Scientist: A tryptophan sits on a helix at this site, among hydrophobic and acidic neighbors. The target is an HD domain-containing protein from the Parcubacteria group, possibly just one domain of it: MTLQDLFAFGSNMTLSAKSFCVKIHIMDHLENLKKKVSDLYLSKNDTRDSWADWLYENHIFLVADKAGELADKYGANRELAMASAMLHDIADAVMSRFTELHEEESFKIAKSFLKESNFSDEEIEIIVVDAMKFHSCRDGNIPKTLEGKVVATADAVTHLSSDFFEHAILEKKKDGMTIPEISLWAIPKIDRDFNTKIFFEDVRKEMISYYEKQKALFQ

The starting minibinder has 66 residues: QSAIDEFIERVREQLEEVDKMGSGQENERRKALLERMLSILEERKARGDDNDAAVNFMAFLFFSDF

Predicted starting complex, target first:
């Protein structure tokens, strides 16, 4: 087989081959982003909450996997949904979640990591300004894109269907908090997860028993 | 005056403001939340629990959500 033979075949790529090449390119961006997220958490920042290690091991990539699954099911862009999910609380790696600067710092870190991972300006706008900014669905500020709605749903589902709140209780008890005190944070979050952040009714119906289970932790 | 006493005072001030606004569904939800927060803070004070991290967390929730 000569170089001319390879050149001739290479000029006749099919649509399936072009789609596969685009898929490989997208995965490289997402893999680079995953490495940056992982490296930041593994740096062990002293100014962050102690539960950040648990979030890295047990939560952030679980949300990303759920977002990818929901994106495929409801026709959203899988890569944008997974990227947004990995980044939505990224400042947890470097500071306490319960500070005024957390959201602003999350946006700064996310924009930097996305640019370094070769996401376009249009993709960064969807990820940061819609999906990340509105994922908590507070005060009627909900995501406008399908990707943002997928991420908010994935985040809520992961809270409700995992041991997230059980672990949060353990961590906040280390700070000397009682169950009633923790409930001041947890109950509104559980209610918002179920009532506001789930954008697909079949998903909400699946979460009913989980919702009741999580609220029962605070009774 | 301690941090928990100051926070209780601010919660009581907010309860007075909600009572002046009348009886709407939104106002009744806010009143119930403030009454629950006050009850929890008064129980902590009665226990003599001086853990500032817990009080500061509850204060952050109050100023972030109200």
């Amino acid at each position: 087989m000569t170089l001319q033979d390879l050149f001739a075949f290479g000029s006749n790529m099919t649509l399936s081959a072009k789609s596969f090449c685009v898929k490989i390119h997208i995965m490289d961006h997402l893999e680079n982003l995953k490495k940056k997220v992982s490296d930041l958490y593994l740096s062990k920042n002293d100014t962050r909450d102690s539960w950040a290690d648990w979030l890295y091991e047990n939560h952030i990539f679980l949300v990303a996997d759920k977002a990818g699954e929901l994106a495929d099911k409801y026709g959203a862009n899988r890569e944008l949904a997974m990227a947004s999910a990995m980044l939505h609380d990224i400042a947890d790696a470097v500071m306490s979640r319960f500070t005024e600067l957390h959201e602003e710092e999350s946006f700064k870190i996310a924009k930097s990591f996305l640019k370094e991972s070769n996401f376009s300006d249009e993709e960064i706008e969807i990820i940061v300004v819609d999906a990340m900014k509105f994922h908590s669905c507070r005060d009627g500020n909900i995501p406008k894109t399908l990707e943002g709605k997928v991420v908010a749903t994935a985040d809520a589902v992961t809270h409700l269907s995992s041991d997230f709140f059980e672990h949060a209780i353990l961590e906040k008890k280390k700070d000397g908090m009682t169950i009633p005190e923790i409930s001041l944070w947890a109950i509104p979050k559980i209610d918002r997860d179920f009532n506001t952040k789930i954008f697909f009714e079949d998903v909400r119906k699946e979460m009913i028993s989980y919702y009741e289970k999580q609220k029962a932790l605070f009774q | 005056q301690s941090a928990i006493d100051e926070f209780i005072e601010r919660v009581r001030e907010q309860l007075e403001e909600v009572d002046k606004m009348g009886s709407g569904q939104e106002n009744e939800r806010r009143k119930a939340l403030l009454e629950r927060m006050l009850s929890i803070l008064e129980e902590r004070k009665a226990r003599g629990d001086d853990n500032d991290a817990a009080v500061n967390f509850m204060a952050f929730l109050f100023f972030s959500d109200f």

Colleague: Every structure and binding effect here is a prediction, plausible but unmeasured. Mutations are always in the binder, and the partners they touch are the target's.

Scientist: The first step pairs N51A with M58F. Loop residue Asn51 hydrogen-bonds to the Asp175 backbone, and Met58, in helix 3, rests on Glu181 and Leu184. What happens?

Colleague: The pair ranks far lower than the start. No reliable binding arrangement emerges, so the lost bond and the added bulk can't be judged separately.

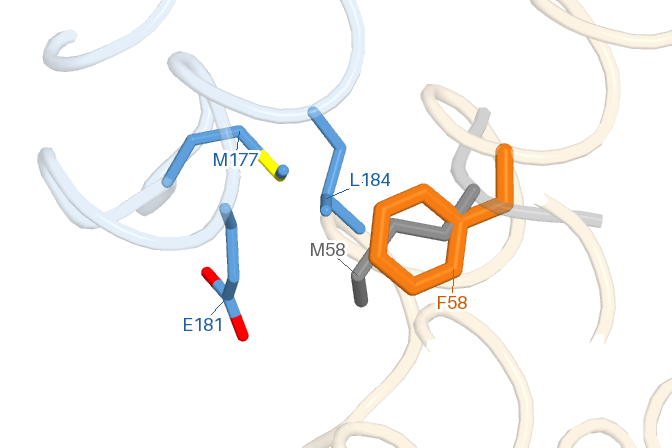
M58F near the target's Met177, Glu181 and Leu184, with the old side chain gray, the new one orange and target residues blue. Each close-up shows one of several predicted models, with close polar atoms joined by dashes; the text goes by what most predictions agree on, which may be fewer bonds.

Scientist: What about S64H? Ser64, in helix 3, has no steady partner.

Colleague: It ranks higher and becomes the current lead. His64 lies against Glu100 and hydrogen-bonds to it, probably reaching a carboxylate that serine is too short to hold.

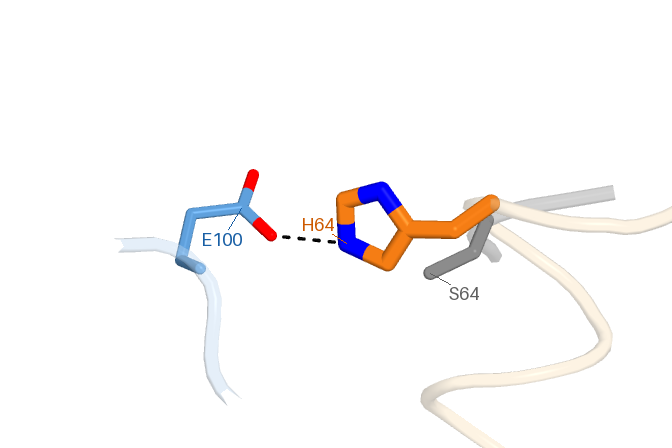
S64H beside the target's Glu100.

Scientist: Next come A53V and L61Y, in helix 3. Ala53 grazes Asp175 and Met177, while Leu61 sits on Leu184 and Trp185.

Colleague: Together they are computed to be unfavorable. Val53 meets Asp175, and Tyr61 keeps Trp185 but trades Leu184 for Phe98. The binder's Arg36, Met58 and Phe66 also leave Leu184, which may explain the drop, though neither mutation is isolated.

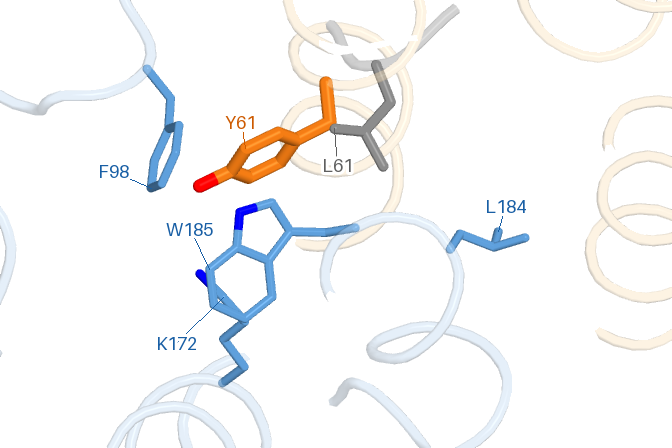
L61Y among the target's Phe98, Lys172, Leu184 and Trp185.

Scientist: And F57R? Phe57, in helix 3, nestles among Phe98, Lys172, Met177 and Trp185.

Colleague: The ranking hardly moves, so the current lead stays. The binder shifts, and Arg57 touches Phe98 and forms salt bridges with the target's Asp49 and Asp175. Charge pairing may offset the lost hydrophobic packing.

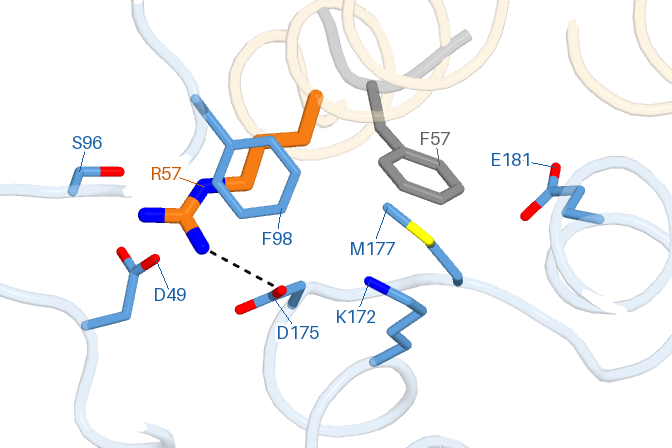
F57R with the target's Asp49, Phe98, Lys172, Asp175 and Met177.

Scientist: In helix 2, take L33M with I40S. Leu33 touches Pro188, and Ile40 covers Pro180, Glu181 and Leu184.

Colleague: This ranks higher, and both join the current lead. Met33 spans Leu184 and Pro188, Ser40 hydrogen-bonds to Glu181, and the binder's Arg36 gains Pro180. Longer reach at 33 or less crowding at 40 could be responsible.

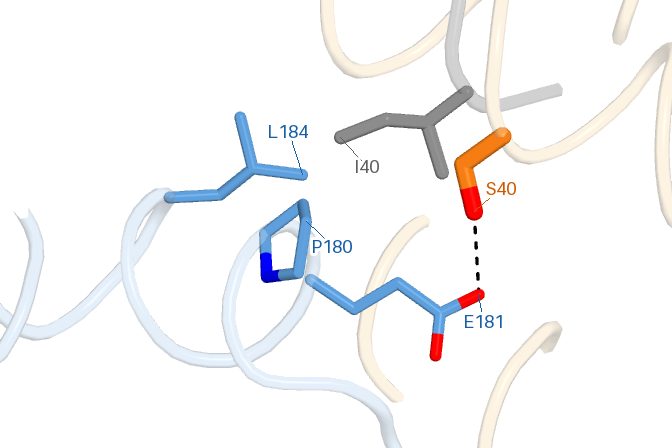
I40S facing the target's Pro180, Glu181 and Leu184.

Scientist: How about M33D with A54P? Met33 lies across Leu184 and Pro188, and Ala54, in helix 3, only brushes Met177 and Glu181.

Colleague: They rank about level and aren't kept. Asp33 retains only Leu184, Pro54 meets Met177, and the binder's Arg29 pairs with Asp191. Gains and losses may cancel.

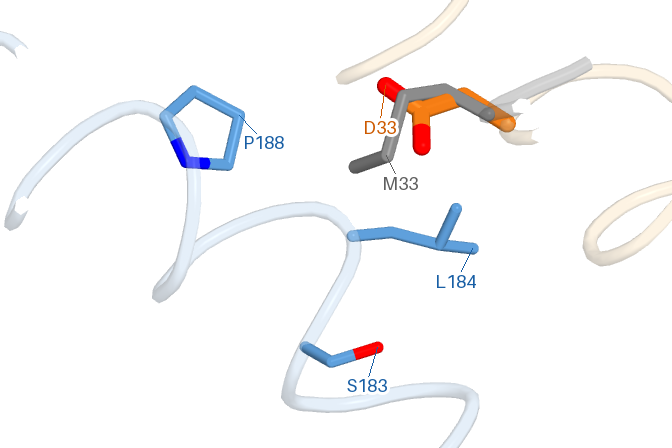
M33D near the target's Ser183, Leu184 and Pro188.

Scientist: Then M37Y and F57Y? Met37, in helix 2, contacts Leu184, and Phe57 occupies its pocket beside Trp185.

Colleague: That combination ranks lower. Tyr37 still touches Leu184, and Tyr57 keeps Phe98, Met177 and Trp185 while hydrogen-bonding to Lys172. The binder's Asp65 loses its salt bridge to Arg138, but the contacts don't reveal which tyrosine is costly.

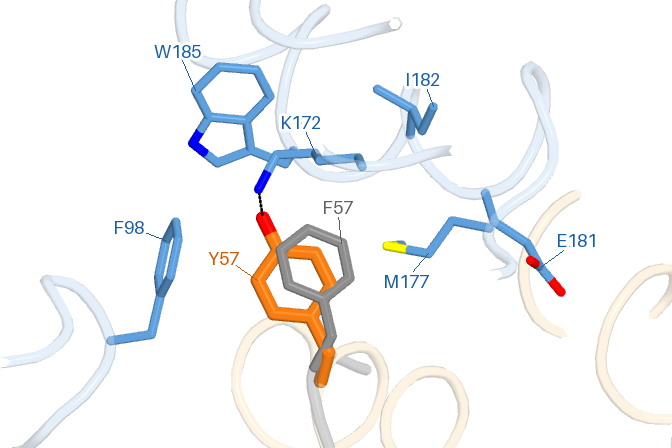
F57Y among the target's Phe98, Lys172, Met177 and Trp185.

Scientist: What does L61I do, where Leu61 leans on Leu184 and Trp185?

Colleague: It is computed to be neutral, and leucine stays. Ile61 keeps both partners, suggesting that either aliphatic shape fits.

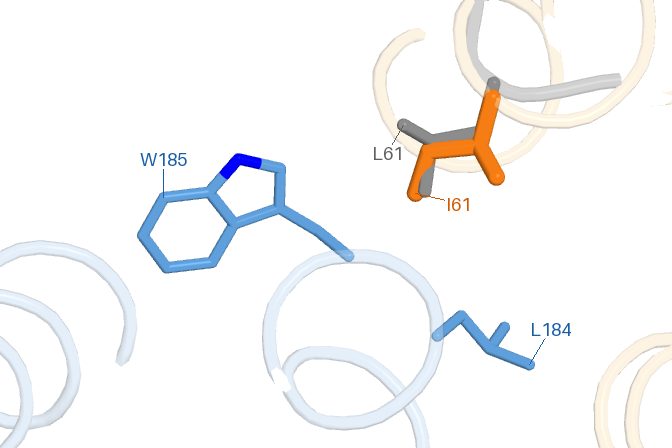
L61I against the target's Leu184 and Trp185.

Scientist: And A53K, at the alanine that skims Asp175 and Met177?

Colleague: This one is computed to be favorable and enters the current lead. Lys53 lies along Asp175 and forms a salt bridge, so complementary charge is the likely benefit. Elsewhere, the binder's Arg29 gains Asp191 and Phe66 regains Leu184, while Asp65 loses Arg138.

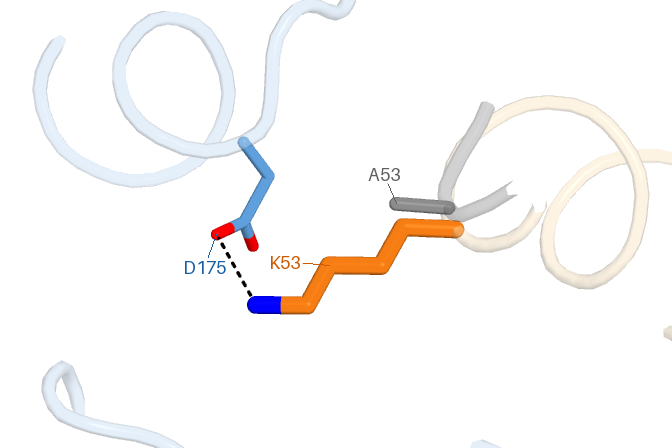
A53K beside the target's Asp175.

Scientist: Consider F57Q, replacing the ring held by Phe98, Lys172, Met177 and Trp185.

Colleague: It ranks much lower. Gln57 keeps Phe98 and Met177 and hydrogen-bonds to Lys172 and Asp175, but loses Trp185. Neutral hydrogen bonds apparently can't repay the lost ring as arginine's salt bridges may.

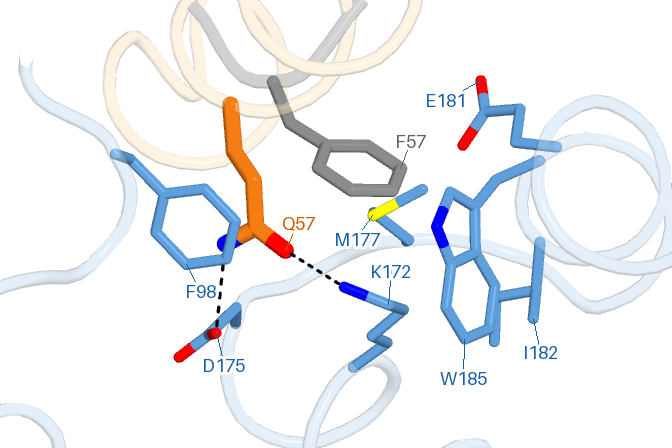
F57Q with the target's Phe98, Lys172, Asp175, Met177 and Trp185.

Scientist: What of R44F? Arg44, in helix 2, forms a salt bridge with Glu181 and a hydrogen bond to the Gly176 backbone.

Colleague: The mutation is computed to be strongly unfavorable. Phe44 merely rests against Glu181, and the binder docks differently. Arginine's polar bonds probably anchor the orientation.

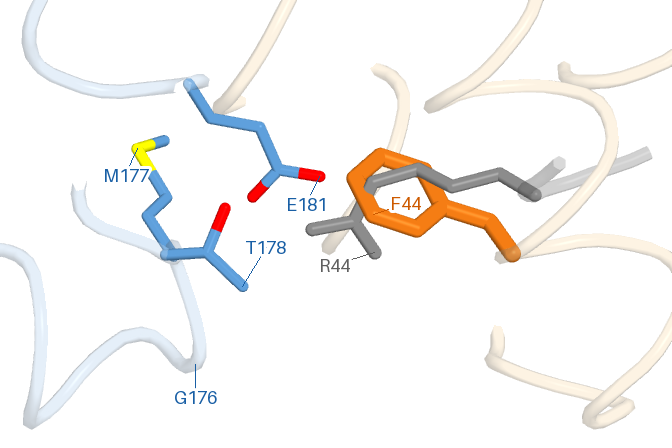
R44F near the target's Gly176, Met177, Thr178 and Glu181.

Scientist: Suppose R44H comes with F60Y. Arg44 holds Gly176 and Glu181, and Phe60, in helix 3, lies on Phe98 and Thr99.

Colleague: The result ranks far lower. Tyr60 keeps the same partners. His44 hydrogen-bonds to Glu181 without the salt bridge or Gly176 bond, and the binder's Asn51 releases Asp175. Losing arginine is the likelier cause, given R44F, though F60Y may contribute.

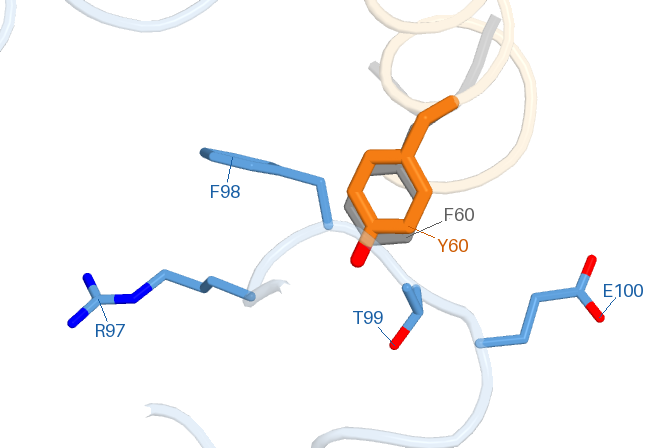
F60Y beside the target's Arg97, Phe98, Thr99 and Glu100.

Scientist: How does S40H fare, given that Ser40 touches and hydrogen-bonds to Glu181?

Colleague: Histidine ranks lower. It covers Pro180, Glu181 and Leu184, much as isoleucine does, but the hydrogen bond disappears and the binder's Arg36 leaves Pro180. Bulk seems unwelcome here.

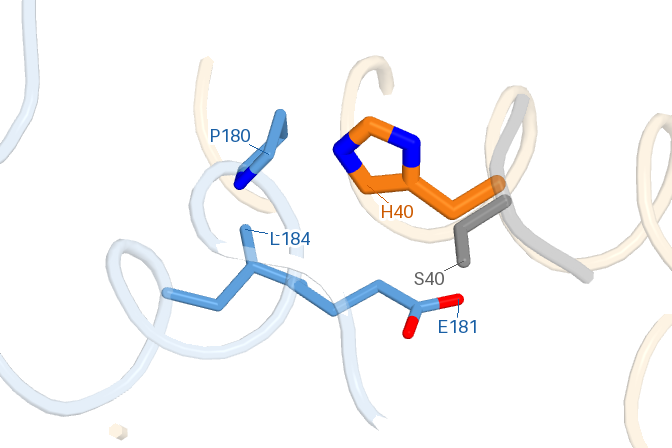
S40H facing the target's Pro180, Glu181 and Leu184.

Scientist: And M58L, where Met58 contacts Glu181 and Leu184?

Colleague: There is little change in rank, so methionine stays. Leu58 touches only Glu181, suggesting that this position's contact with Leu184 is dispensable.

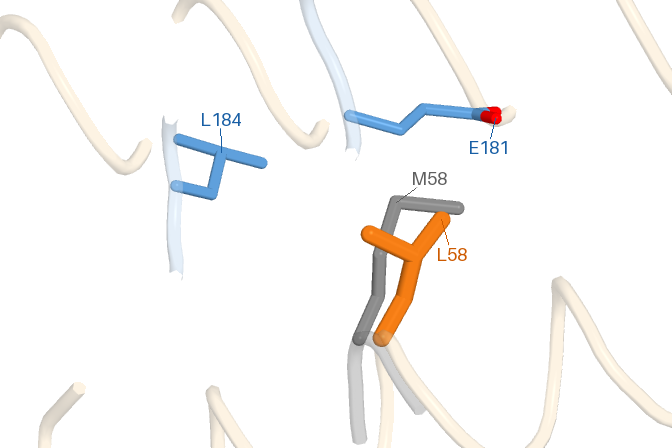
M58L near the target's Glu181 and Leu184.

Scientist: What about S40A, removing the hydroxyl that bonds to Glu181?

Colleague: It ranks about the same, and serine stays. Ala40 scarcely reaches Glu181, so small size probably matters more than the hydrogen bond.

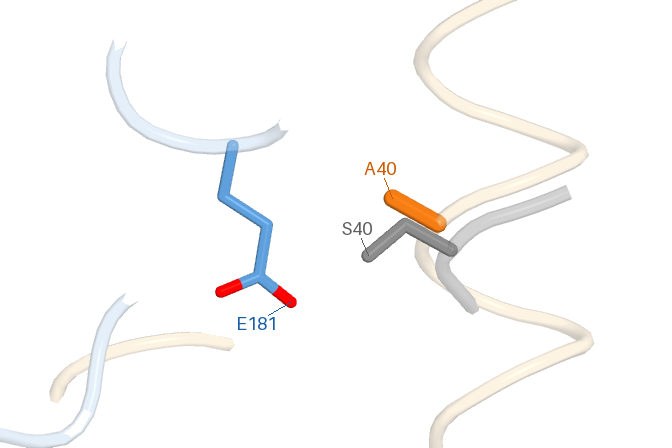
S40A beside the target's Glu181.

Scientist: And F66V? Phe66, on the binder's tail, covers Leu184 and Pro188, and its backbone hydrogen-bonds to Arg192.

Colleague: Valine is computed to be unfavorable. It only grazes Arg138, Pro188 and Arg192, while the binder's Met33 loses Leu184 and Pro188, and Arg29 loses Asp191. The ring may both cover this patch and steady its neighbors.

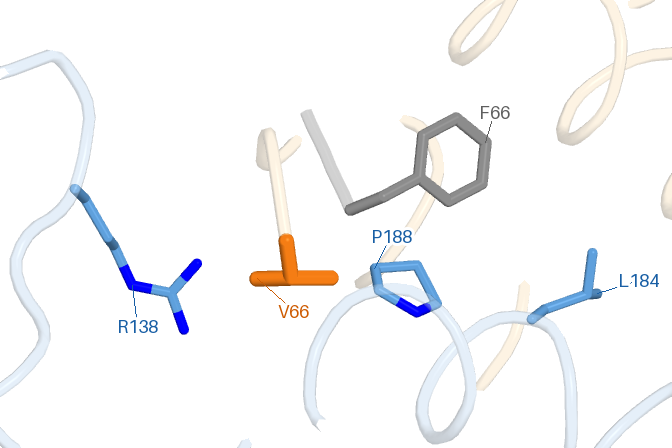
F66V near the target's Arg138, Leu184 and Pro188.

Scientist: Which design is best overall?

Colleague: The one carrying L33M, I40S, A53K and S64H, which ranks far higher than the start and has a confidently predicted interface: QSAIDEFIERVREQLEEVDKMGSGQENERRKAMLERMLSSLEERKARGDDNDKAVNFMAFLFFHDF

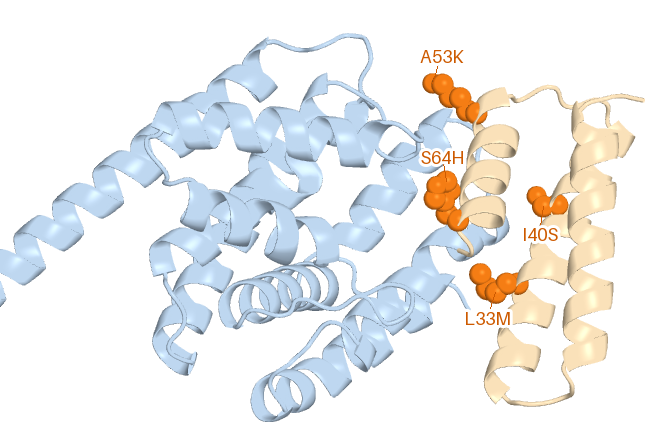
The final complex, with the target pale blue, the binder pale orange and side chains that differ from the start as orange spheres.

Scientist: So what does this target want?

Colleague: The predictions favor hydrophobic cover for its Leu184, Trp185, Pro188 and Phe98. The binder supplies this through Phe57 and Phe66, supported by Met33, Met37, Phe60 and leucine or isoleucine at 61. Position 58 accepts methionine or leucine.

For the target's acidic residues, they favor Arg44 at Glu181 and the Gly176 backbone, Lys53 at Asp175, and His64 at Glu100, with a small serine or alanine at 40.

They argue against replacing Arg44, enlarging position 40, shrinking Phe66 or putting glutamine at 57, although arginine there is tolerated with a shifted fit. Extra aromatic bulk at 37, 58 or 61 is suspect too, but appears only alongside other mutations.